# Minibinder substitutions against a Chlorellaceae FHA domain-containing protein

The target was an FHA domain-containing protein from Chlorellaceae.

Target sequence: MTDSDTPQEPALLTLRLTRGPAAGTELVVQAPAQILGRTRVPRQLQIKDPNVSERHAQIAWDGKTWTVRDLGSSNGTTLNGRALERQGDACPLRNGDVIGFGDETEAAAEVLPAPDESQTVEHYIQAEAARLAEKLRARAEQATNKLRREWATHAKGVFT

Starting minibinder sequence: MSAEEILEKLRKAAEEYKAGKPSVSGEEVALLMLAFAQAVLSVDPEEAKKLYEEAKKIVEELAEYLPEYARELKSLLRAVRWYLRRRQ

Modelled complex:
Amino acid sequence: MTDSDTPQEPALLTLRLTRGPAAGTELVVQAPAQILGRTRVPRQLQIKDPNVSERHAQIAWDGKTWTVRDLGSSNGTTLNGRALERQGDACPLRNGDVIGFGDETEAAAEVLPAPDESQTVEHYIQAEAARLAEKLRARAEQATNKLRREWATHAKGVFT
Amino acid sequence: MSAEEILEKLRKAAEEYKAGKPSVSGEEVALLMLAFAQAVLSVDPEEAKKLYEEAKKIVEELAEYLPEYARELKSLLRAVRWYLRRRQ
């Protein structure tokens, strides 16, 4: 019997840190749940920001959606600018949401659903290949533009 | 290149990153993982299960050392797992 209803696999959740001392970091959240905090400990995702608590927030898959809750942090957690209750209930976290961890760190949530039944694994992998190719193209363009700027500065004889 | 050969390159990369002396870039690791995911789709289901279990450990290590490609590594690993569940 083919699988007519697979248990819903968690969406792949990536947090891209967009602001704060750790901006540029990407964190991949693993199901069923992970704690985010300043310290590097097993089963915890580290945010390298001194204003983030050691155990700041928890992100968990509830079977249908990702959720976030504050774990009693010193500087608070926000979701799209709204302050979460300290040690409060889990709130739904959706693609494009912005989480604030303390005063300085913000993260953009990127949610990639599991492959749906209308798509083959081959199509899913092809989509991932296209995303990777674009990422590599963008990185190569950034590197090339940096070299062009450095060469242009040198060619003008500018001292800095 | 076979799925097994690609996985061996990924294993070697994980060992080298752990040692602080990688011979391949994060870009090359991500491309190897893509190639692995593509190659495993043509592998016998029982052999593919063995390869997946090895890949899971390797990806966990590489994602720690290559956070900028962790998403790609884990997404492609998930595709392989999904393929195996569909083929049981």

All structures here were computed rather than measured, so every effect on binding is a prediction.

## Trial 1: Glu27Asp

Mutant: Glu27Asp; predicted classification: affinity-neutral. In the binder's second helix, Glu27 lay against target Leu136. The shorter aspartate kept that contact and added a salt bridge to target Arg139. The bridge brought no evident benefit, perhaps because water competes for charged groups, and the starting design remained the current lead.

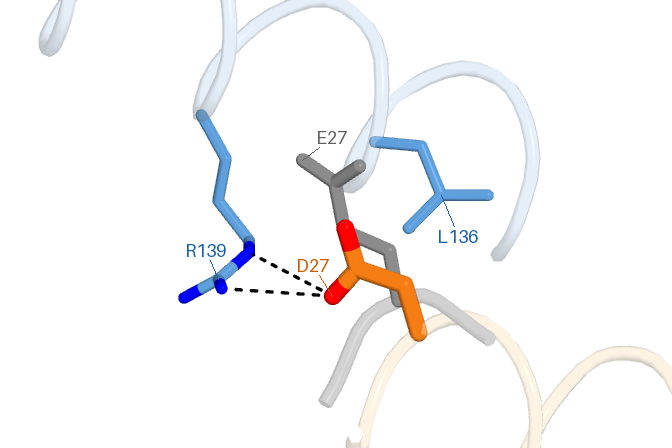
Glu27Asp near target Leu136 and Arg139, with the old side chain in gray, the new one in orange and target residues in blue. In every panel, a dashed line is a polar contact in that particular model; the text goes by what most predictions agree on, which may be fewer bonds.

## Trial 2: Arg85Ala

The predicted binding outlook for Arg85Ala was likely neutral. Arg85, in the binder's fourth helix, only grazed target Thr6 and Pro7, so alanine had little to lose by making no lasting contact. Binder Arg78 also gave up hydrogen bonds to target Tyr124 and the backbone of Leu112 and Pro113, without apparent cost. The substitution was not kept.

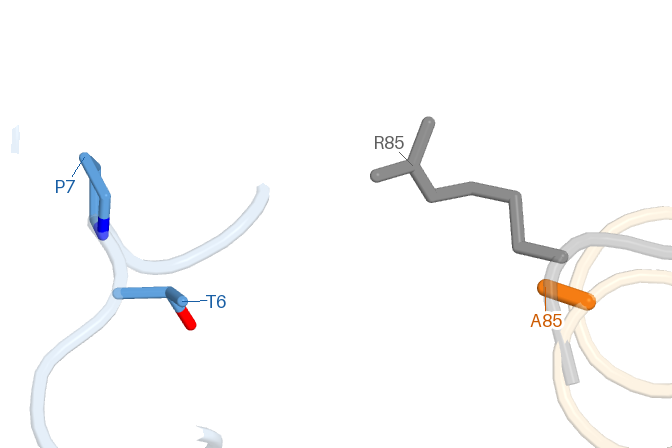
Arg85Ala with target Thr6 and Pro7.

## Trial 3: Tyr69Phe/Ala70Ser

The Tyr69Phe/Ala70Ser variant was predicted to bind about as tightly as the current lead. In the loop before the binder's fourth helix, phenylalanine preserved tyrosine's contacts with target Leu132, Lys135 and Leu136 and also reached Arg139. Next door, serine only brushed target Val28, where alanine had rested. The ring seemed sufficient without its hydroxyl, although opposing effects could have cancelled. Neither substitution was kept.

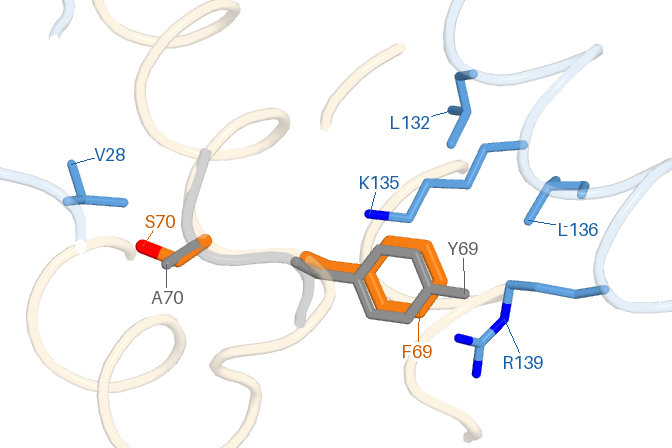
Tyr69Phe/Ala70Ser with target Val28, Leu132, Lys135, Leu136 and Arg139.

## Trial 4: Trp82Phe

As I read the models, Trp82Phe was a gain for binding. Both rings, on the binder's fourth helix, nestled against target Pro115, Gln119, Thr120, Val121 and Tyr124, so the local contacts did not explain the difference. The smaller ring may have let the helices settle better: binder Leu34 reached target Leu132, Leu41 reached Val121, and Ser75 gained a backbone hydrogen bond with Tyr124. Binder Tyr69 and Arg78 lost their links to Leu132 and Tyr124, respectively. This variant became the current lead.

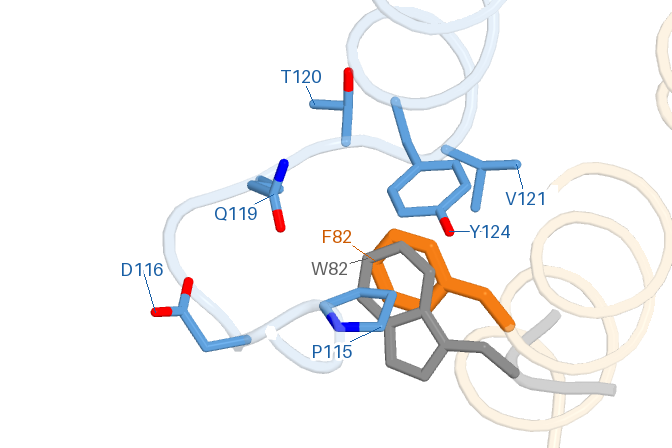
Trp82Phe with target Pro115, Asp116, Gln119, Thr120, Val121 and Tyr124.

## Trial 5: Leu41Arg/Lys74Leu

Following Leu41Arg/Lys74Leu, the complex was predicted to be more stable. On the binder's second helix, Arg41 kept leucine's contacts with target Glu122 and Ile125 but lost Val121. A positive charge plausibly suited the neighboring glutamate, though no salt bridge appeared. On the fourth helix, Leu74 lay against target Gln30, whereas lysine had met Val28.

Elsewhere, binder Glu64 gained a hydrogen bond to the backbone of target Arg43, and binder Ala70 and Arg78 picked up contacts with target Val28 and Leu12. Neither substitution could be credited alone. Both joined Phe82 in the current lead.

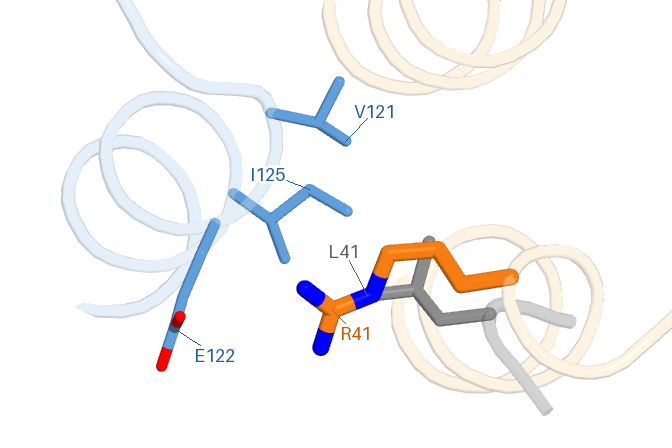
Leu41Arg with target Val121, Glu122 and Ile125.

## Trial 6: Glu27Asp/Glu68Arg

Against the target, Glu27Asp/Glu68Arg performed worse than the current lead in the models. Binder Asp27 again paired with target Arg139, and Arg68 kept the loop's backbone hydrogen bond to target Lys135. However, binder Tyr69 lost contact with Lys135 and Leu136. Since Glu27Asp had been neutral in the starting design, I suspected the charge reversal near Lys135, but this trial did not isolate it. The pair was dropped.

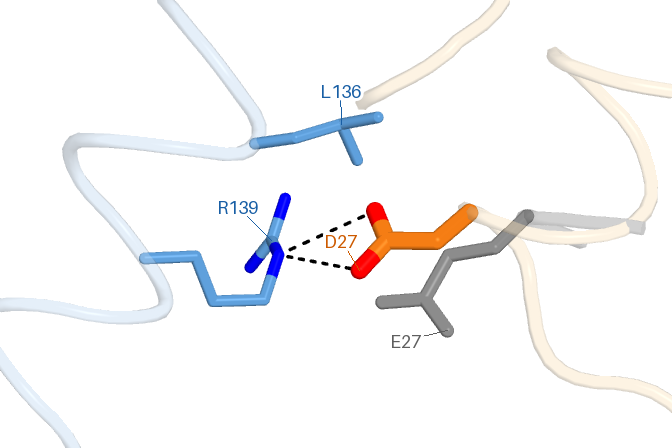
Glu27Asp with target Leu136 and Arg139.

## Trial 7: Glu60Asp/Phe82Glu

Mutant: Glu60Asp/Phe82Glu; predicted classification: strongly affinity-reducing. Position 60, in the binder's third helix, only skimmed target Gln30 with either acid. Glu82 retained target Pro115 and Val121, but lost the ring's contacts with Gln119, Thr120 and Tyr124 and sat near the like charge of Glu117. Putting an acid on this partly hydrophobic surface was the likelier cause. The current lead stood.

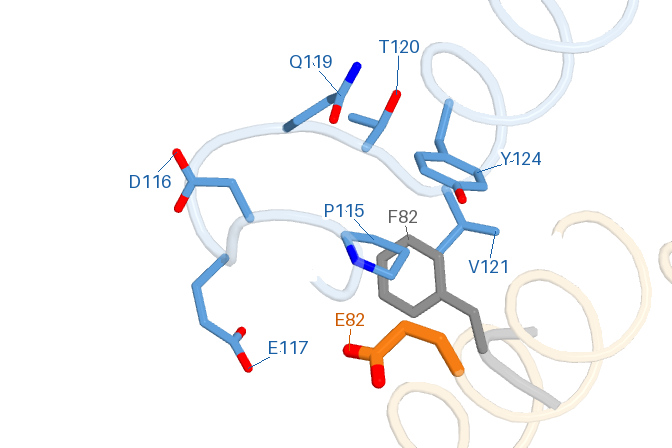
Phe82Glu with target Pro115, Asp116, Glu117, Gln119, Thr120, Val121 and Tyr124.

## Trial 8: Arg71Asn/Phe82Ser

For Arg71Asn/Phe82Ser, the predicted binding outlook was strongly negative. Arg71, early in the binder's fourth helix, had touched target Leu12, Val28 and Arg131 and formed a salt bridge with Glu128. Asparagine lost that bridge and instead hydrogen-bonded to target Thr14 and the backbone of Glu110. Ser82 scarcely reached target Pro115 and Val121. The new hydrogen bonds apparently could not make up for losing both bridge and ring, and the pair was rejected.

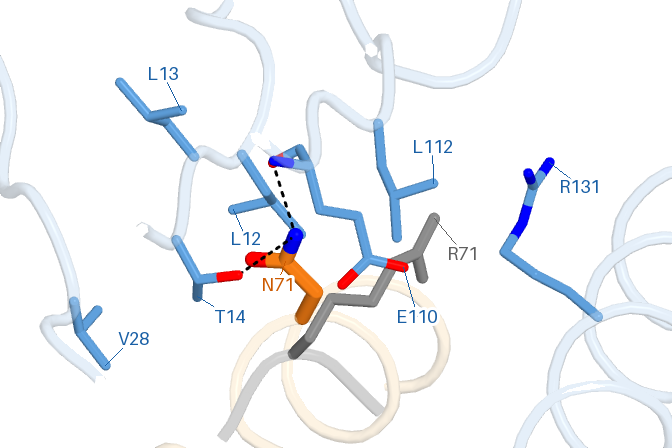
Arg71Asn with target Leu12, Leu13, Thr14, Val28, Glu110, Leu112 and Arg131.

## Trial 9: Leu76Arg

The Leu76Arg variant was predicted to bind far less tightly than the current lead. Leu76, on the binder's fourth helix, had rested against target Glu128. Despite its complementary charge, arginine made no stable contact with the target. Binder Glu27 and Leu31 also lost target Leu136, and Ala30 lost Leu132, suggesting that the leucine helped hold the second helix in position. Leu76 was retained.

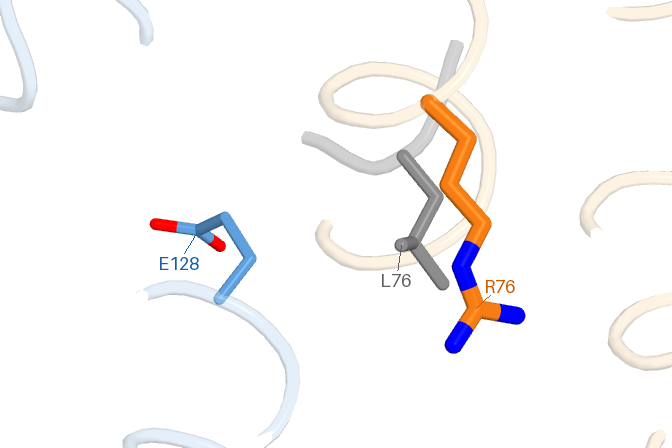
Leu76Arg with target Glu128.

## Trial 10: Ala79Gly/Arg85His

To my eye, Ala79Gly/Arg85His was a predicted loss for binding. Both sites lay on the binder's fourth helix. The methyl group of Ala79 had fitted against target Tyr124 and Ile125, which glycine, also a poor helix former, hardly reached. In the current lead, Arg85 hydrogen-bonded to the backbone of target Pro115, while histidine made no lasting contact. Either substitution could have contributed, and neither was kept.

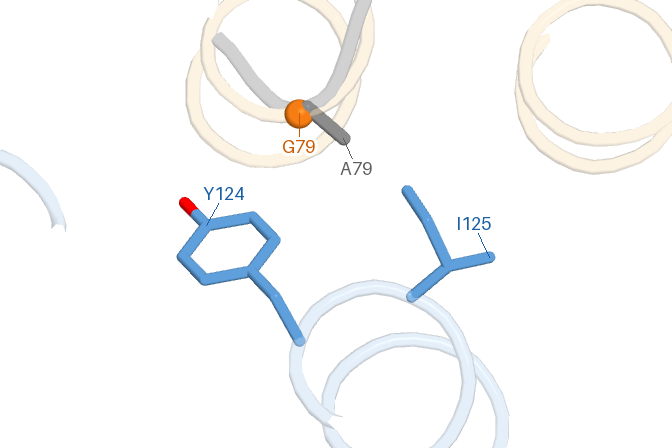
Ala79Gly with target Tyr124 and Ile125.

## Trial 11: Glu72Asp/Arg85Leu

After Glu72Asp/Arg85Leu, the modeled complex was less stable. On the binder's fourth helix, Asp72 preserved the salt bridge to target Lys135, but no longer lay along that side chain and came near the like charge of target Glu128. Leucine could not replace Arg85's hydrogen bond to Pro115. Although Arg85 had been dispensable in the starting design, it may have mattered once that bond formed. The pair was dropped.

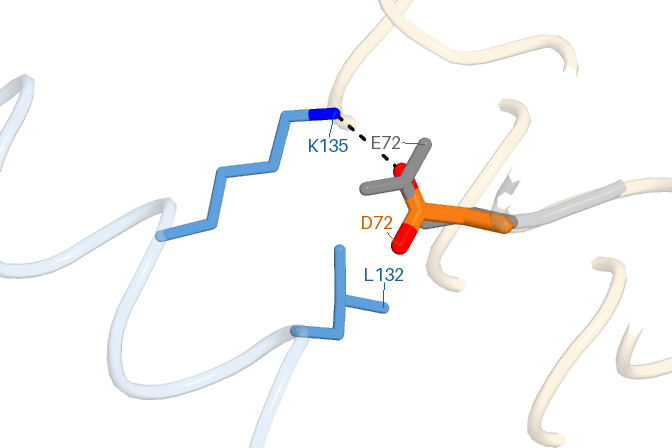
Glu72Asp with target Leu132 and Lys135.

## Trial 12: Glu72Asp/Arg78Asp

Glu72Asp/Arg78Asp was predicted to perform far worse against the target than the current lead. Binder Asp72 behaved as in the previous trial. Arg78, midway along the fourth helix, had formed a salt bridge with target Glu9, touched Leu12 and hydrogen-bonded to the backbone of Leu112 and Pro113. Aspartate, short and oppositely charged, did none of this, which probably explained the steeper decline. Neither substitution was adopted.

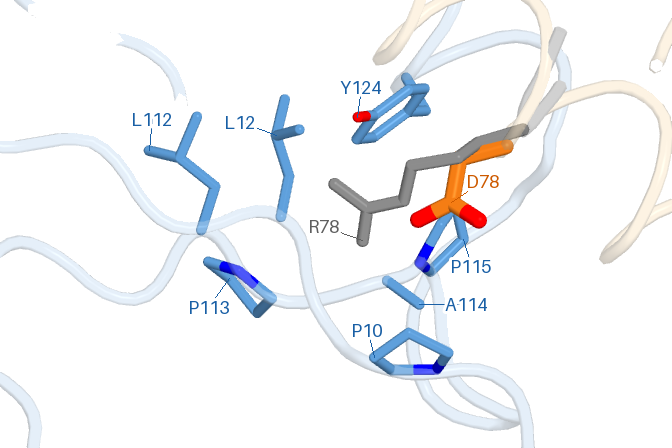
Arg78Asp with target Pro10, Leu12, Leu112, Pro113, Ala114, Pro115 and Tyr124.

## Trial 13: Glu60Gln/Arg71Gly

Mutant: Glu60Gln/Arg71Gly; predicted classification: affinity-reducing. Binder Gln60 engaged target Gln30 more closely than glutamate had, adding a backbone hydrogen bond. Gly71, however, gave up the salt bridge to target Glu128 and only grazed Leu12 and Val28. Arginine's reach and charge seemed to be worth more, despite its proximity to target Arg131. The current lead was unchanged.

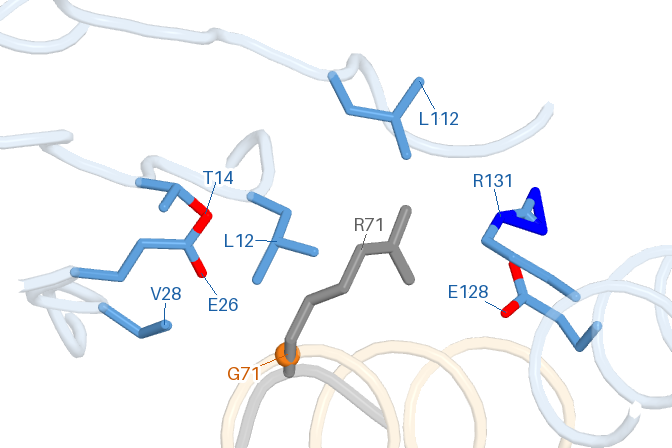
Arg71Gly with target Leu12, Thr14, Glu26, Val28, Leu112, Glu128 and Arg131.

## Trial 14: Leu34Asp

The computed binding outlook for Leu34Asp was strongly negative. Leu34, on the binder's second helix, had sat against target Ala129, whereas aspartate made only glancing contact with Ala129 and Leu132. These nonpolar residues offered a carboxylate no partner, so lost packing and the cost of shedding water were plausible causes. Leu34 stayed.

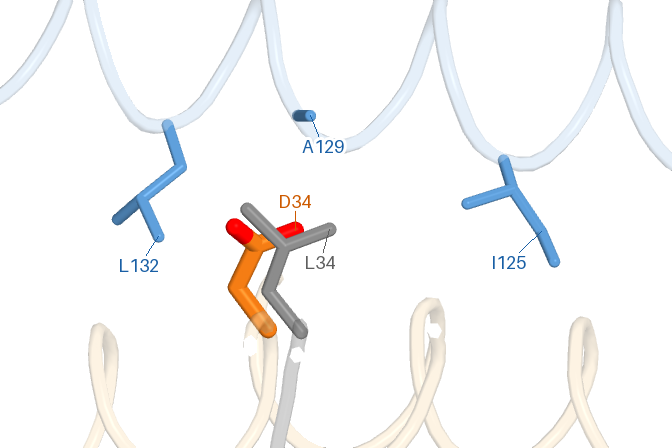
Leu34Asp with target Ile125, Ala129 and Leu132.

## Trial 15: Glu72Asp/Arg81Gly

With Glu72Asp/Arg81Gly, the complex was expected to hold together less tightly than with the current lead. Binder Asp72 still paired with target Lys135 and this time touched Leu132. Gly81 removed the fourth helix's contact and salt bridge with target Glu9 at that position, and may have loosened the helix. Glu72Asp was never tested alone, so its share remained uncertain. The pair was discarded.

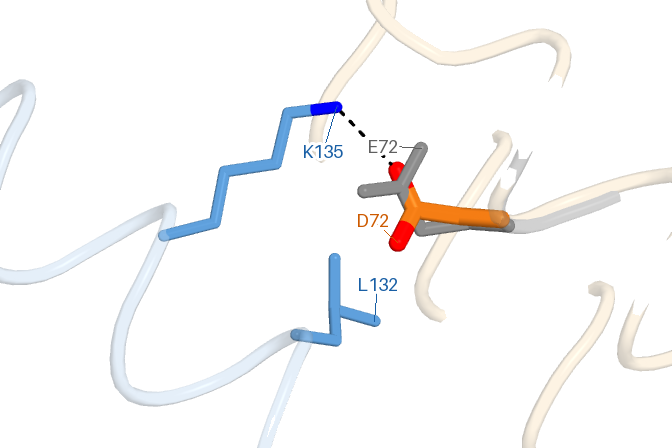
Glu72Asp with target Leu132 and Lys135.

## Trial 16: Tyr69Leu/Ala79Ile

I read Tyr69Leu/Ala79Ile as a large predicted loss for binding. Binder Tyr69 had spanned target Leu132, Lys135, Leu136 and Arg139, hydrogen-bonding to the last, but leucine retained only Lys135. Ile79 kept target Tyr124 and Ile125 and added Glu128, while binder Ser75 lost its backbone hydrogen bond with Tyr124. The missing ring, crowding by the branched isoleucine, or both could have been responsible. Neither substitution was kept.

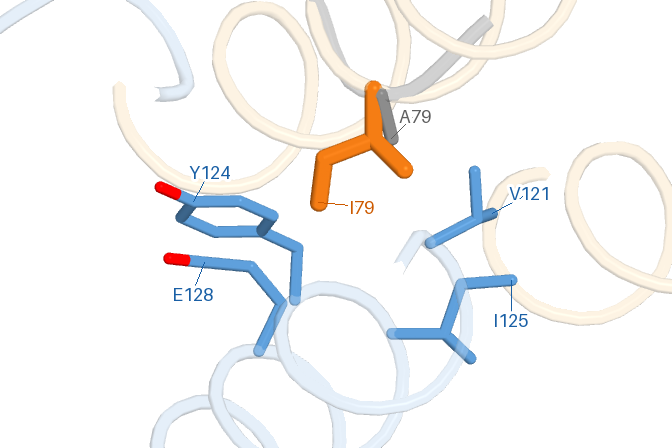
Ala79Ile with target Val121, Tyr124, Ile125 and Glu128.

## The resulting design

The best design overall was Leu41Arg/Lys74Leu/Trp82Phe, from trial 5. It was predicted to bind far better than the starting design, with a confidently modeled interface.

Final sequence: MSAEEILEKLRKAAEEYKAGKPSVSGEEVALLMLAFAQAVRSVDPEEAKKLYEEAKKIVEELAEYLPEYARELLSLLRAVRFYLRRRQ

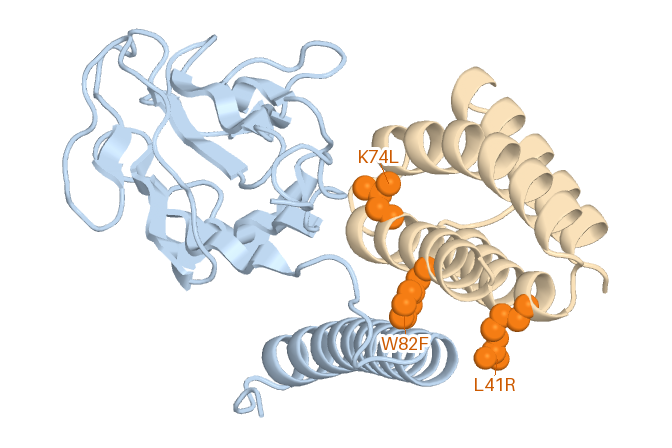
The final complex, with the target in pale blue, the binder in pale orange and side chains that differ from the start as orange spheres.

## What the target wants from a binder

The predictions favored nonpolar side chains along the target helix running from Val121 to Arg139. Binder Leu34 and Leu76 had the clearest support, since a charged replacement at either was enough for a large predicted loss. Phenylalanine at binder position 82 was preferred to tryptophan, while pairs containing glutamate or serine there fared far worse. Paired trials also pointed to an aromatic ring at 69 and to alanine, rather than glycine or isoleucine, at 79.

Around these contacts, the models favored long charged side chains: binder Arg71 for target Glu128, Arg78 and Arg81 for target Glu9, and Glu72 for target Lys135. This evidence came only from paired substitutions, as did the support for Arg41, Leu74 and Arg85.

The predictions argued against charges at the hydrophobic contacts, glycine in the fourth helix, shortened salt-bridging side chains and, tentatively, a positive charge at binder position 68. An added salt bridge or hydrogen bond was not in itself enough to improve predicted binding.